User: What surface does this minibinder cover on its target, a flavodoxin-like domain-containing protein from Lacticaseibacillus?
Target: MRTCVEVDFKVYTGFVDQKGGITMQDTLVVYFSASGTTKRAAETLAKLLGADIAPLQPVEAYSQQYDQIVARGEQEKDQDSRPALEPLSVNLKQYRTIYVGFPTWWSQPPQVIDTFFETVHLADKLIVPFTTSMTSTINDSWATLQQLATTAQASLQPGLTANSTAAIREFIQ
Starting binder: QDEEEYLDEIREGMFQLIAAIREFDKAVRRGSSSEEQRRLLRDVLKNARALRRLFNDFIRYVRRKYQ

In silico complex, binder last:
Amino acid sequence: MRTCVEVDFKVYTGFVDQKGGITMQDTLVVYFSASGTTKRAAETLAKLLGADIAPLQPVEAYSQQYDQIVARGEQEKDQDSRPALEPLSVNLKQYRTIYVGFPTWWSQPPQVIDTFFETVHLADKLIVPFTTSMTSTINDSWATLQQLATTAQASLQPGLTANSTAAIREFIQ
Amino acid sequence: QDEEEYLDEIREGMFQLIAAIREFDKAVRRGSSSEEQRRLLRDVLKNARALRRLFNDFIRYVRRKYQ
């Protein structure tokens, strides 16, 4: 059941005490996913956090053919490009904490993640990065994320390698 | 639903393997040191073994579900 009172109250007042029965949603999960693996991790994370979720959608969609994804991703990395993103489907003003999910490409985030940090207003947000990767961990991306978060005036928090529900549960405990 | 999860992981593994092969090929063409070429070849093998595990897990899943 949805009520206009709950939605309006939440947007208007921020945090309401426990007696009011309205809980502020202050966490958002955003993700980029080419193959769907990161999307599933993001969905699991958002469910366990009770957070809202939104995809990062490149204006020019990636091919579904993996050799073409590799060729484009390689070009974007080598040229240090900033592939354009569609506007987010949500307003970031209400969220203090933003989880940012991505696959690890060449031991760093895909270039669309650079676009996100550079074009979206993230000042004063807490950024929790997460990655899915068969052979890498979030540590591989850490130096890049520190640079991106600093430029965006955001606060980079410890991140996770979100390869299983168990890893996600352990992190958010 | 489980099939799509396995196939998503397999597609990601294919990306990683192709990327590793391209890095190795570039190093060979550039005449990079033997040490660098061997490091990159080990990365290819690491990704190939990880993808092999995914294929084996998927085959086992399909056999269990459809038999």

Expert: It covers target loops bearing Ser35, Trp105, Trp106 and Met134, and helices bearing Arg40, Tyr66, Val70 and Glu74. The binder's first helix makes most contacts, while its second lies against target Met134 and Thr135. All structures and binding changes here are computed predictions, not measurements.

User: How does the binder fare in the first trial, Glu12Lys with Glu23Asp?

Expert: It is far less likely to bind, by the model. Glu12 originally hydrogen-bonds to target Ser35, and Glu23 to target Trp106. The mutant has no reliable placement, so neither mutation can be singled out. The starting design remains the incumbent, the best so far.

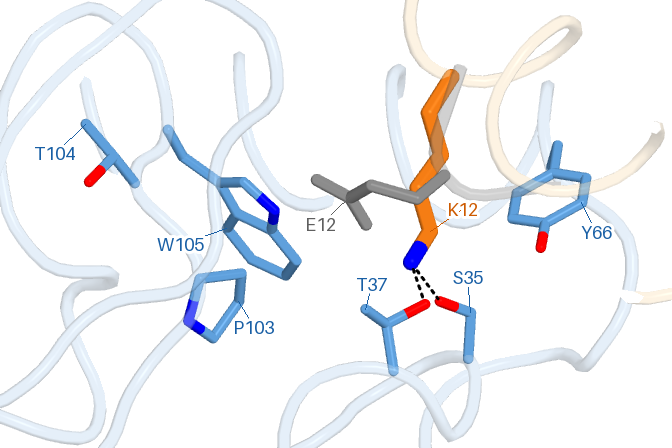
Glu12Lys near target Ser35 and Trp105, with the old side chain gray, the new orange and target residues blue. Here and below, any dashes link polar atoms that lie close in one sampled model; some don't hold up in repeat predictions, and the text doesn't count them.

User: What about Arg11Leu with Phe15Ile?

Expert: This is expected to be a stronger binder and becomes the incumbent. Leu11 rests against target Ser35 and Tyr66, which arginine only grazes. Ile15 keeps phenylalanine's contacts with target Ile69, Val70 and Trp105, trading Trp106 for Tyr66. Both plausibly suit this largely nonpolar patch, though their contributions cannot be separated.

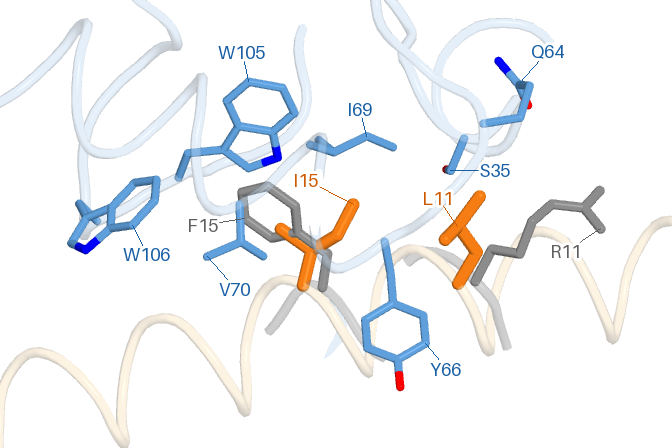
Arg11Leu and Phe15Ile among target Ser35, Tyr66, Val70 and Trp105.

User: And Glu5Ser with Leu11Lys?

Expert: The score is about level, so the incumbent stays. Ser5 still touches target Arg40. Lys11 preserves the packing on target Ser35 and Tyr66 and adds a hydrogen bond to Gln64. Its hydrocarbon stem may substitute for leucine.

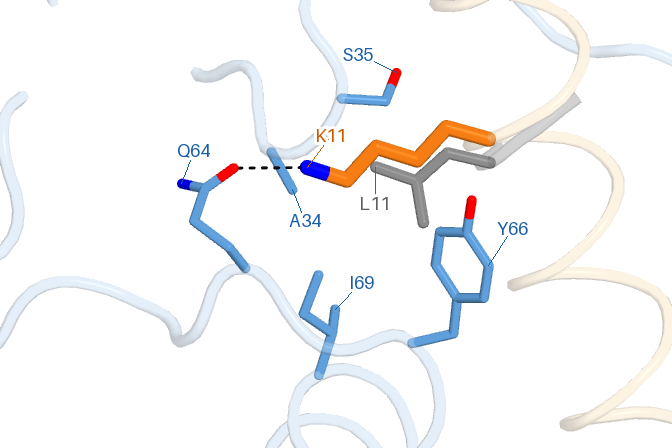
Leu11Lys beside target Ser35, Gln64 and Tyr66.

User: What comes of Glu5Asp with Glu9Tyr?

Expert: The pair is inferior by the score and is dropped. Asp5 adds a salt bridge to its contact with target Arg40, and Tyr9 leans on target Thr37, which glutamate hardly reaches. These gains leave the decline unexplained.

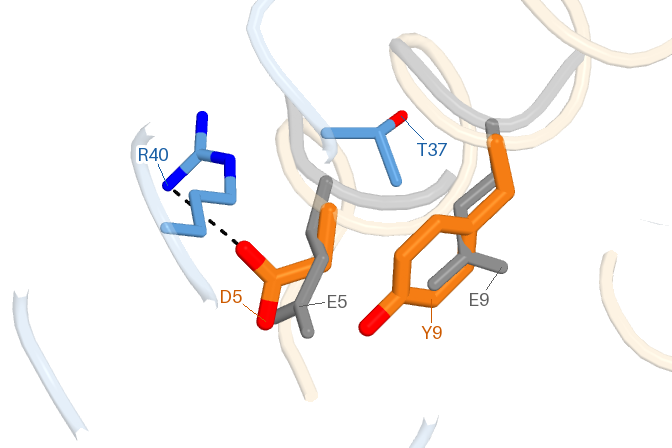
Glu5Asp and Glu9Tyr with target Thr37 and Arg40.

User: What does Glu9Lys do?

Expert: Predicted binding is essentially unchanged, and the incumbent stands. Position 9 goes from brushing target Thr37 to a backbone hydrogen bond with it, suggesting that its side-chain charge matters little.

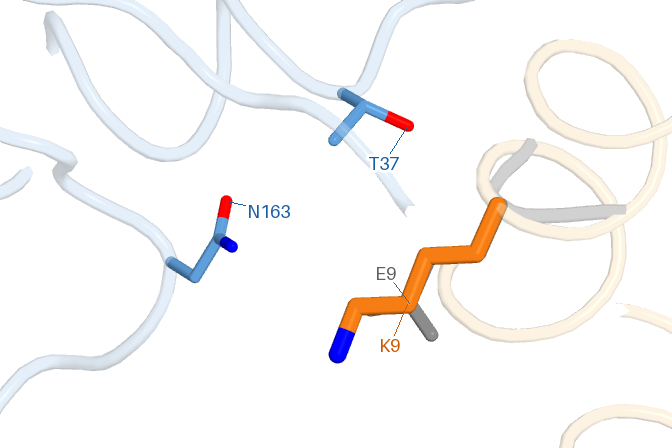
Glu9Lys near target Thr37 and Asn163.

User: How about Glu23Phe?

Expert: A much weaker binder is expected, so it is discarded. Glu23, despite lying near the like-charged target Glu74, hydrogen-bonds to target Trp106 and forms a salt bridge with Lys77. Phenylalanine keeps only the packing on Trp106, and the lost polar bonds probably explain the cost.

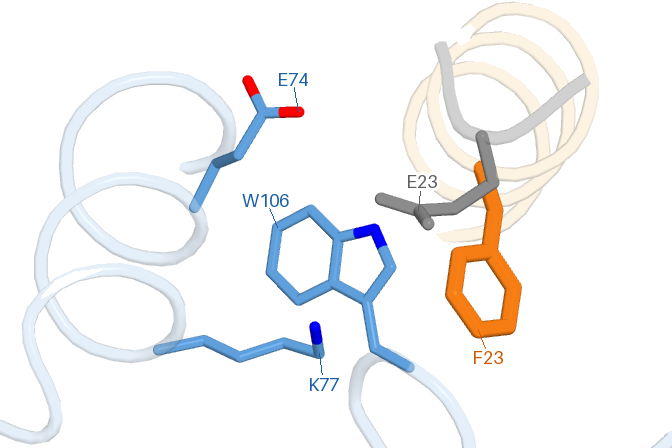
Glu23Phe beside target Glu74, Lys77 and Trp106.

User: And Ile18Arg with Leu51Pro?

Expert: By the model, this is much less likely to bind, and the incumbent holds. Arg18 retains isoleucine's contacts with target Tyr66 and Val70 and adds a salt bridge to Asp67. Pro51 loses leucine's contact with target Met134 and may distort the second helix, although this trial cannot isolate it.

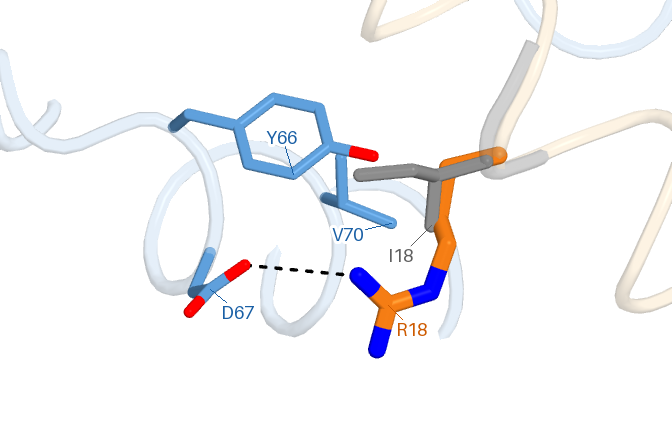
Ile18Arg near target Tyr66, Asp67 and Val70.

User: What happens with Glu12Tyr?

Expert: It is far inferior by the score and is set aside. Glu12's hydrogen bonds to target Ser35 and Trp105 give way to packing on target Thr37, Pro103, Thr132 and Ser133, plus bonds to the Thr104 and Thr132 backbones. Binder Gln16 loses its bonds to target Ser133 and Met134, so the ring may be too bulky here.

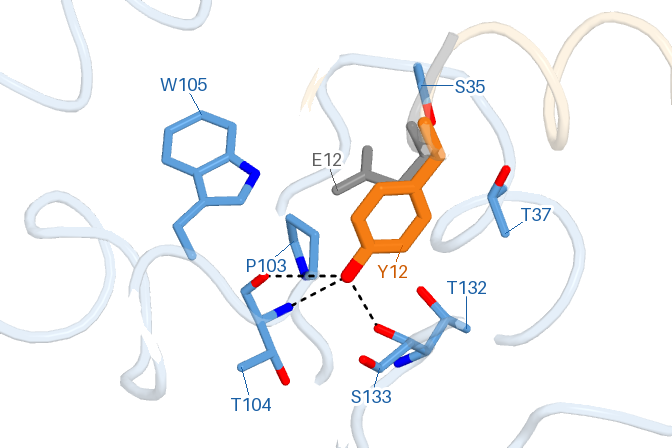
Glu12Tyr among target Thr37, Pro103, Thr104 and Thr132.

User: And Ile15Leu?

Expert: It is expected to be a weaker binder, so Ile15 stays. Leucine still meets target Tyr66, Ile69 and Val70 but misses Trp105. The side chains are isomers, so the branch position probably determines the fit.

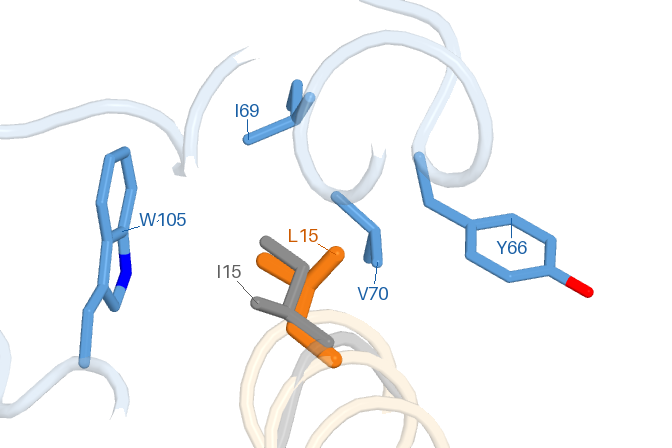
Ile15Leu against target Tyr66, Ile69, Val70 and Trp105.

User: What about Ala50Val?

Expert: The model finds it about as likely to bind, and Ala50 remains. Both side chains touch target Met134. Binder Glu9 and Leu54 gain contact with that methionine while Glu12 and Gln16 lose hydrogen bonds, changes that may offset each other.

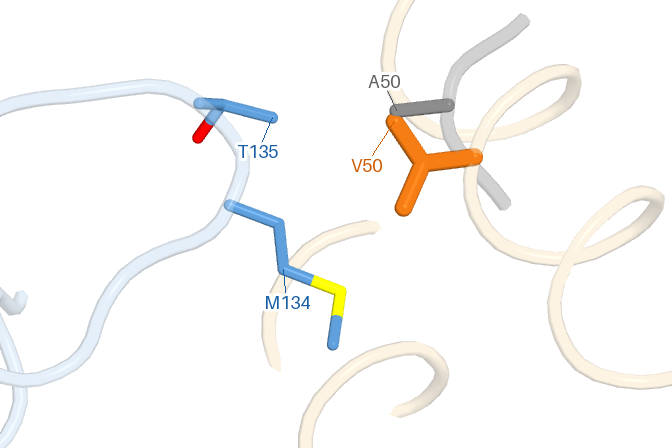
Ala50Val near target Met134 and Thr135.

User: How does Ile18Ser do?

Expert: It is superior by the score and is carried forward. Serine keeps isoleucine's contact with target Val70 but gives up Tyr66. Elsewhere, binder Glu9 and Gln16 gain hydrogen bonds to target Thr37 and Thr135, and binder Leu54 reaches target Met134. A smaller residue may let the helices settle better.

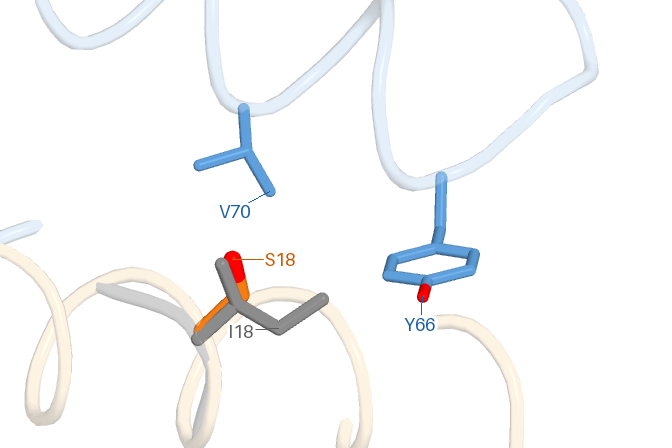
Ile18Ser beside target Tyr66 and Val70.

User: And Glu23Lys?

Expert: Binding becomes less likely, by the model, so Glu23 stays. Lysine removes the like-charge pairing with target Glu74, but abandons target Trp106 and Lys77 and merely skims Ser107. Glutamate's bonds apparently outweigh that repulsion.

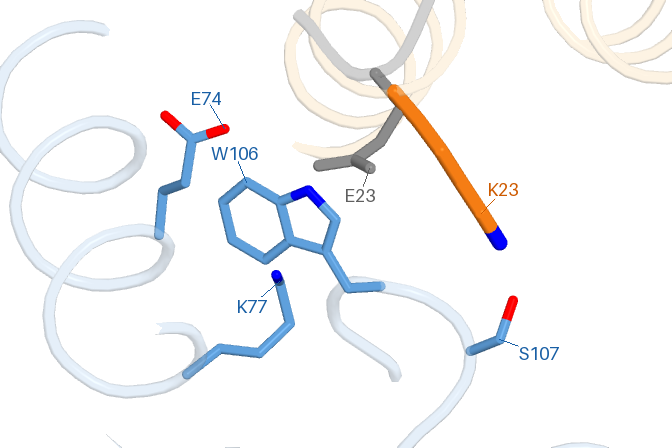
Glu23Lys with target Glu74, Lys77, Trp106 and Ser107.

User: What does Arg53Ala do?

Expert: The score hardly moves, and the incumbent is kept. Neither side chain makes lasting contact with the target, which fits the neutral result.

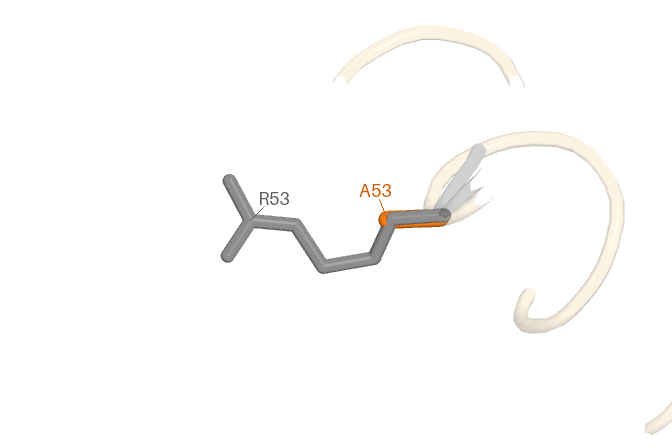
Arg53Ala, with no target residue close enough to draw.

User: How about Glu5Gln with Ala19Leu?

Expert: The model expects a weaker binder, and neither is adopted. Gln5 still touches target Arg40. Leu19 extends alanine's contact with target Trp106 to Val70, Glu74 and Trp105, but binder Gln16 loses its hold on target Met134, Thr135 and Ser136. Leucine may be shifting the helix, though the paired mutation leaves this uncertain.

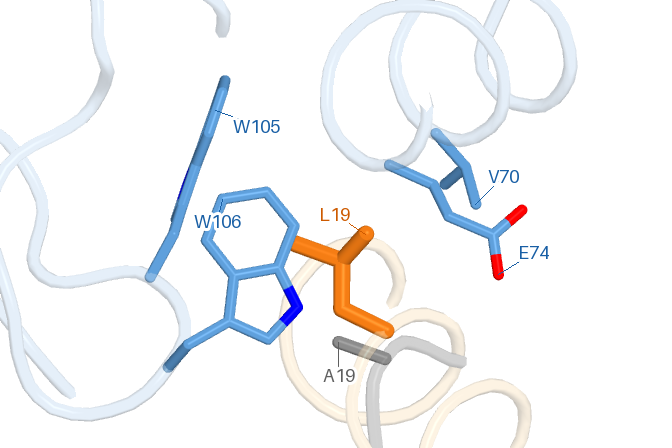
Ala19Leu among target Val70, Glu74, Trp105 and Trp106.

User: And Glu12Gln with Ala19Ile?

Expert: This design is more likely to bind, by the model, and becomes the incumbent. Gln12 trades glutamate's bonds to target Ser35 and Trp105 for one to Thr132, and packs against target Thr37, Thr132 and Ser133. Ile19 reaches target Val70 and Trp105 as well as Trp106. A slim amide may suit the polar loops, and isoleucine the nonpolar patch, but neither is tested alone.

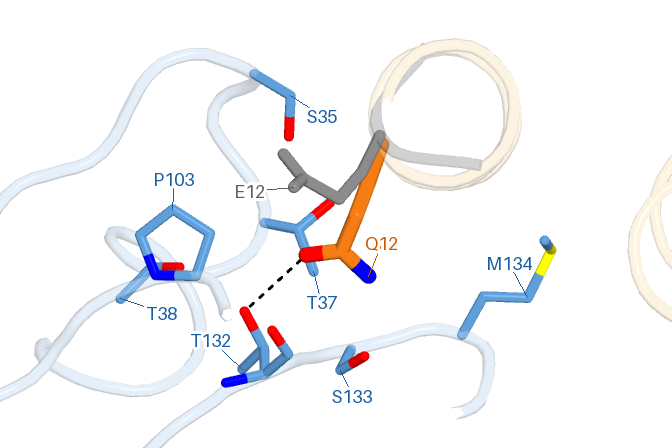
Glu12Gln among target Ser35, Thr37, Thr132 and Ser133.

User: What about Leu51Ile?

Expert: It is expected to bind about equally well, so Leu51 stays. Either side chain lies against target Met134, suggesting that branching matters little here.

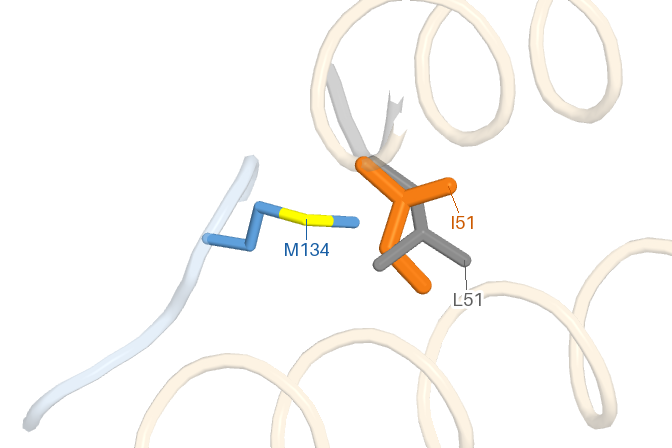
Leu51Ile next to target Met134.

User: And Gly13Ile with Glu23Leu?

Expert: By the score, the pair is markedly inferior and is not kept. Ile13 packs against target Met134, which glycine scarcely touches, while binder Gln12 loses its packing on target Thr132 and Ser133. Leu23 still touches target Trp106 but cannot hydrogen-bond to it. That echoes Glu23Phe, though either mutation could contribute.

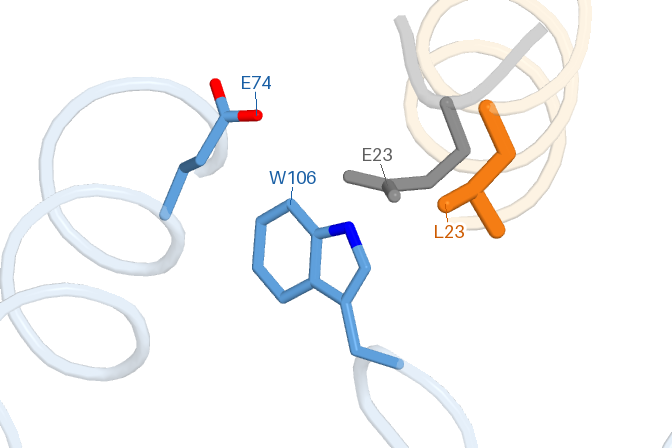
Glu23Leu beside target Glu74 and Trp106.

User: What comes of Met14Phe?

Expert: Predicted binding stays much the same, as does the incumbent. Phenylalanine rests on target Tyr66 just as methionine does, with no evident benefit from the ring.

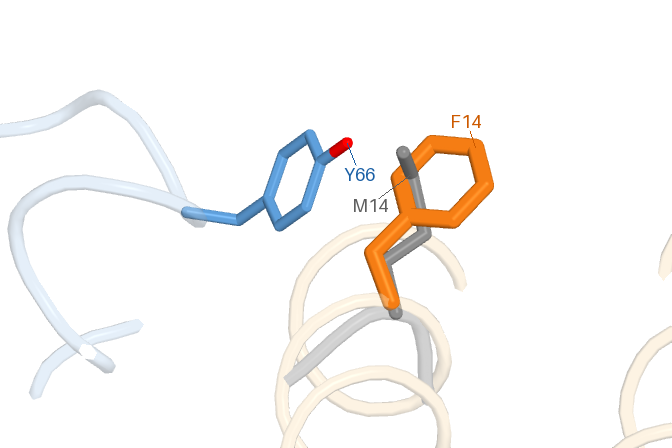
Met14Phe against target Tyr66.

User: Which design is best overall?

Expert: The one carrying Arg11Leu, Glu12Gln, Phe15Ile, Ile18Ser and Ala19Ile. It is expected to be a far stronger binder than the start, with a confidently predicted interface.
Final binder: QDEEEYLDEILQGMIQLSIAIREFDKAVRRGSSSEEQRRLLRDVLKNARALRRLFNDFIRYVRRKYQ

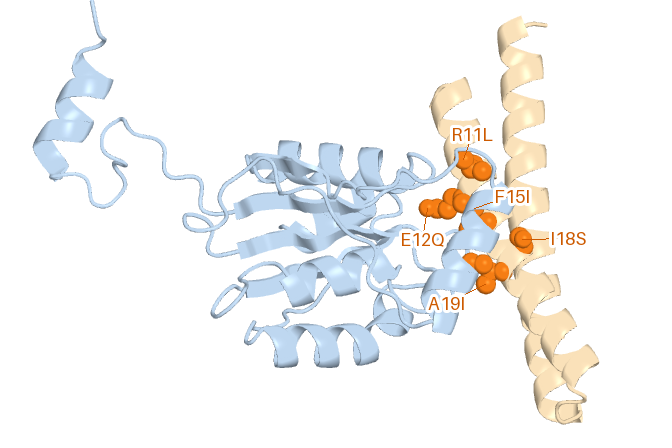
The final complex, with the target pale blue, the binder pale orange and mutated side chains as orange spheres.

User: So what does this target want from a binder?

Expert: The predictions favor nonpolar packing along target Tyr66, Ile69, Val70, Trp105 and Trp106, supplied by binder Leu11, Met14, Ile15 and Ile19. Isoleucine beats leucine at 15 and possibly at 19, while small serine beats isoleucine at 18.

Around that patch, they favor polar partners: binder Gln12 and Gln16 for the target loop from Thr132 to Ser136, and Glu23 for target Trp106. Binder Asp8, Arg22 and Lys26, never varied, form salt bridges with target Arg40 or Glu74. On the second helix, binder Ala50, Leu51 and Leu54 cover target Met134.

They disfavor tyrosine at 12, replacing Glu23 and probably proline in the second helix. Extra contacts alone are a poor guide, especially when a larger side chain costs its neighbors their hydrogen bonds.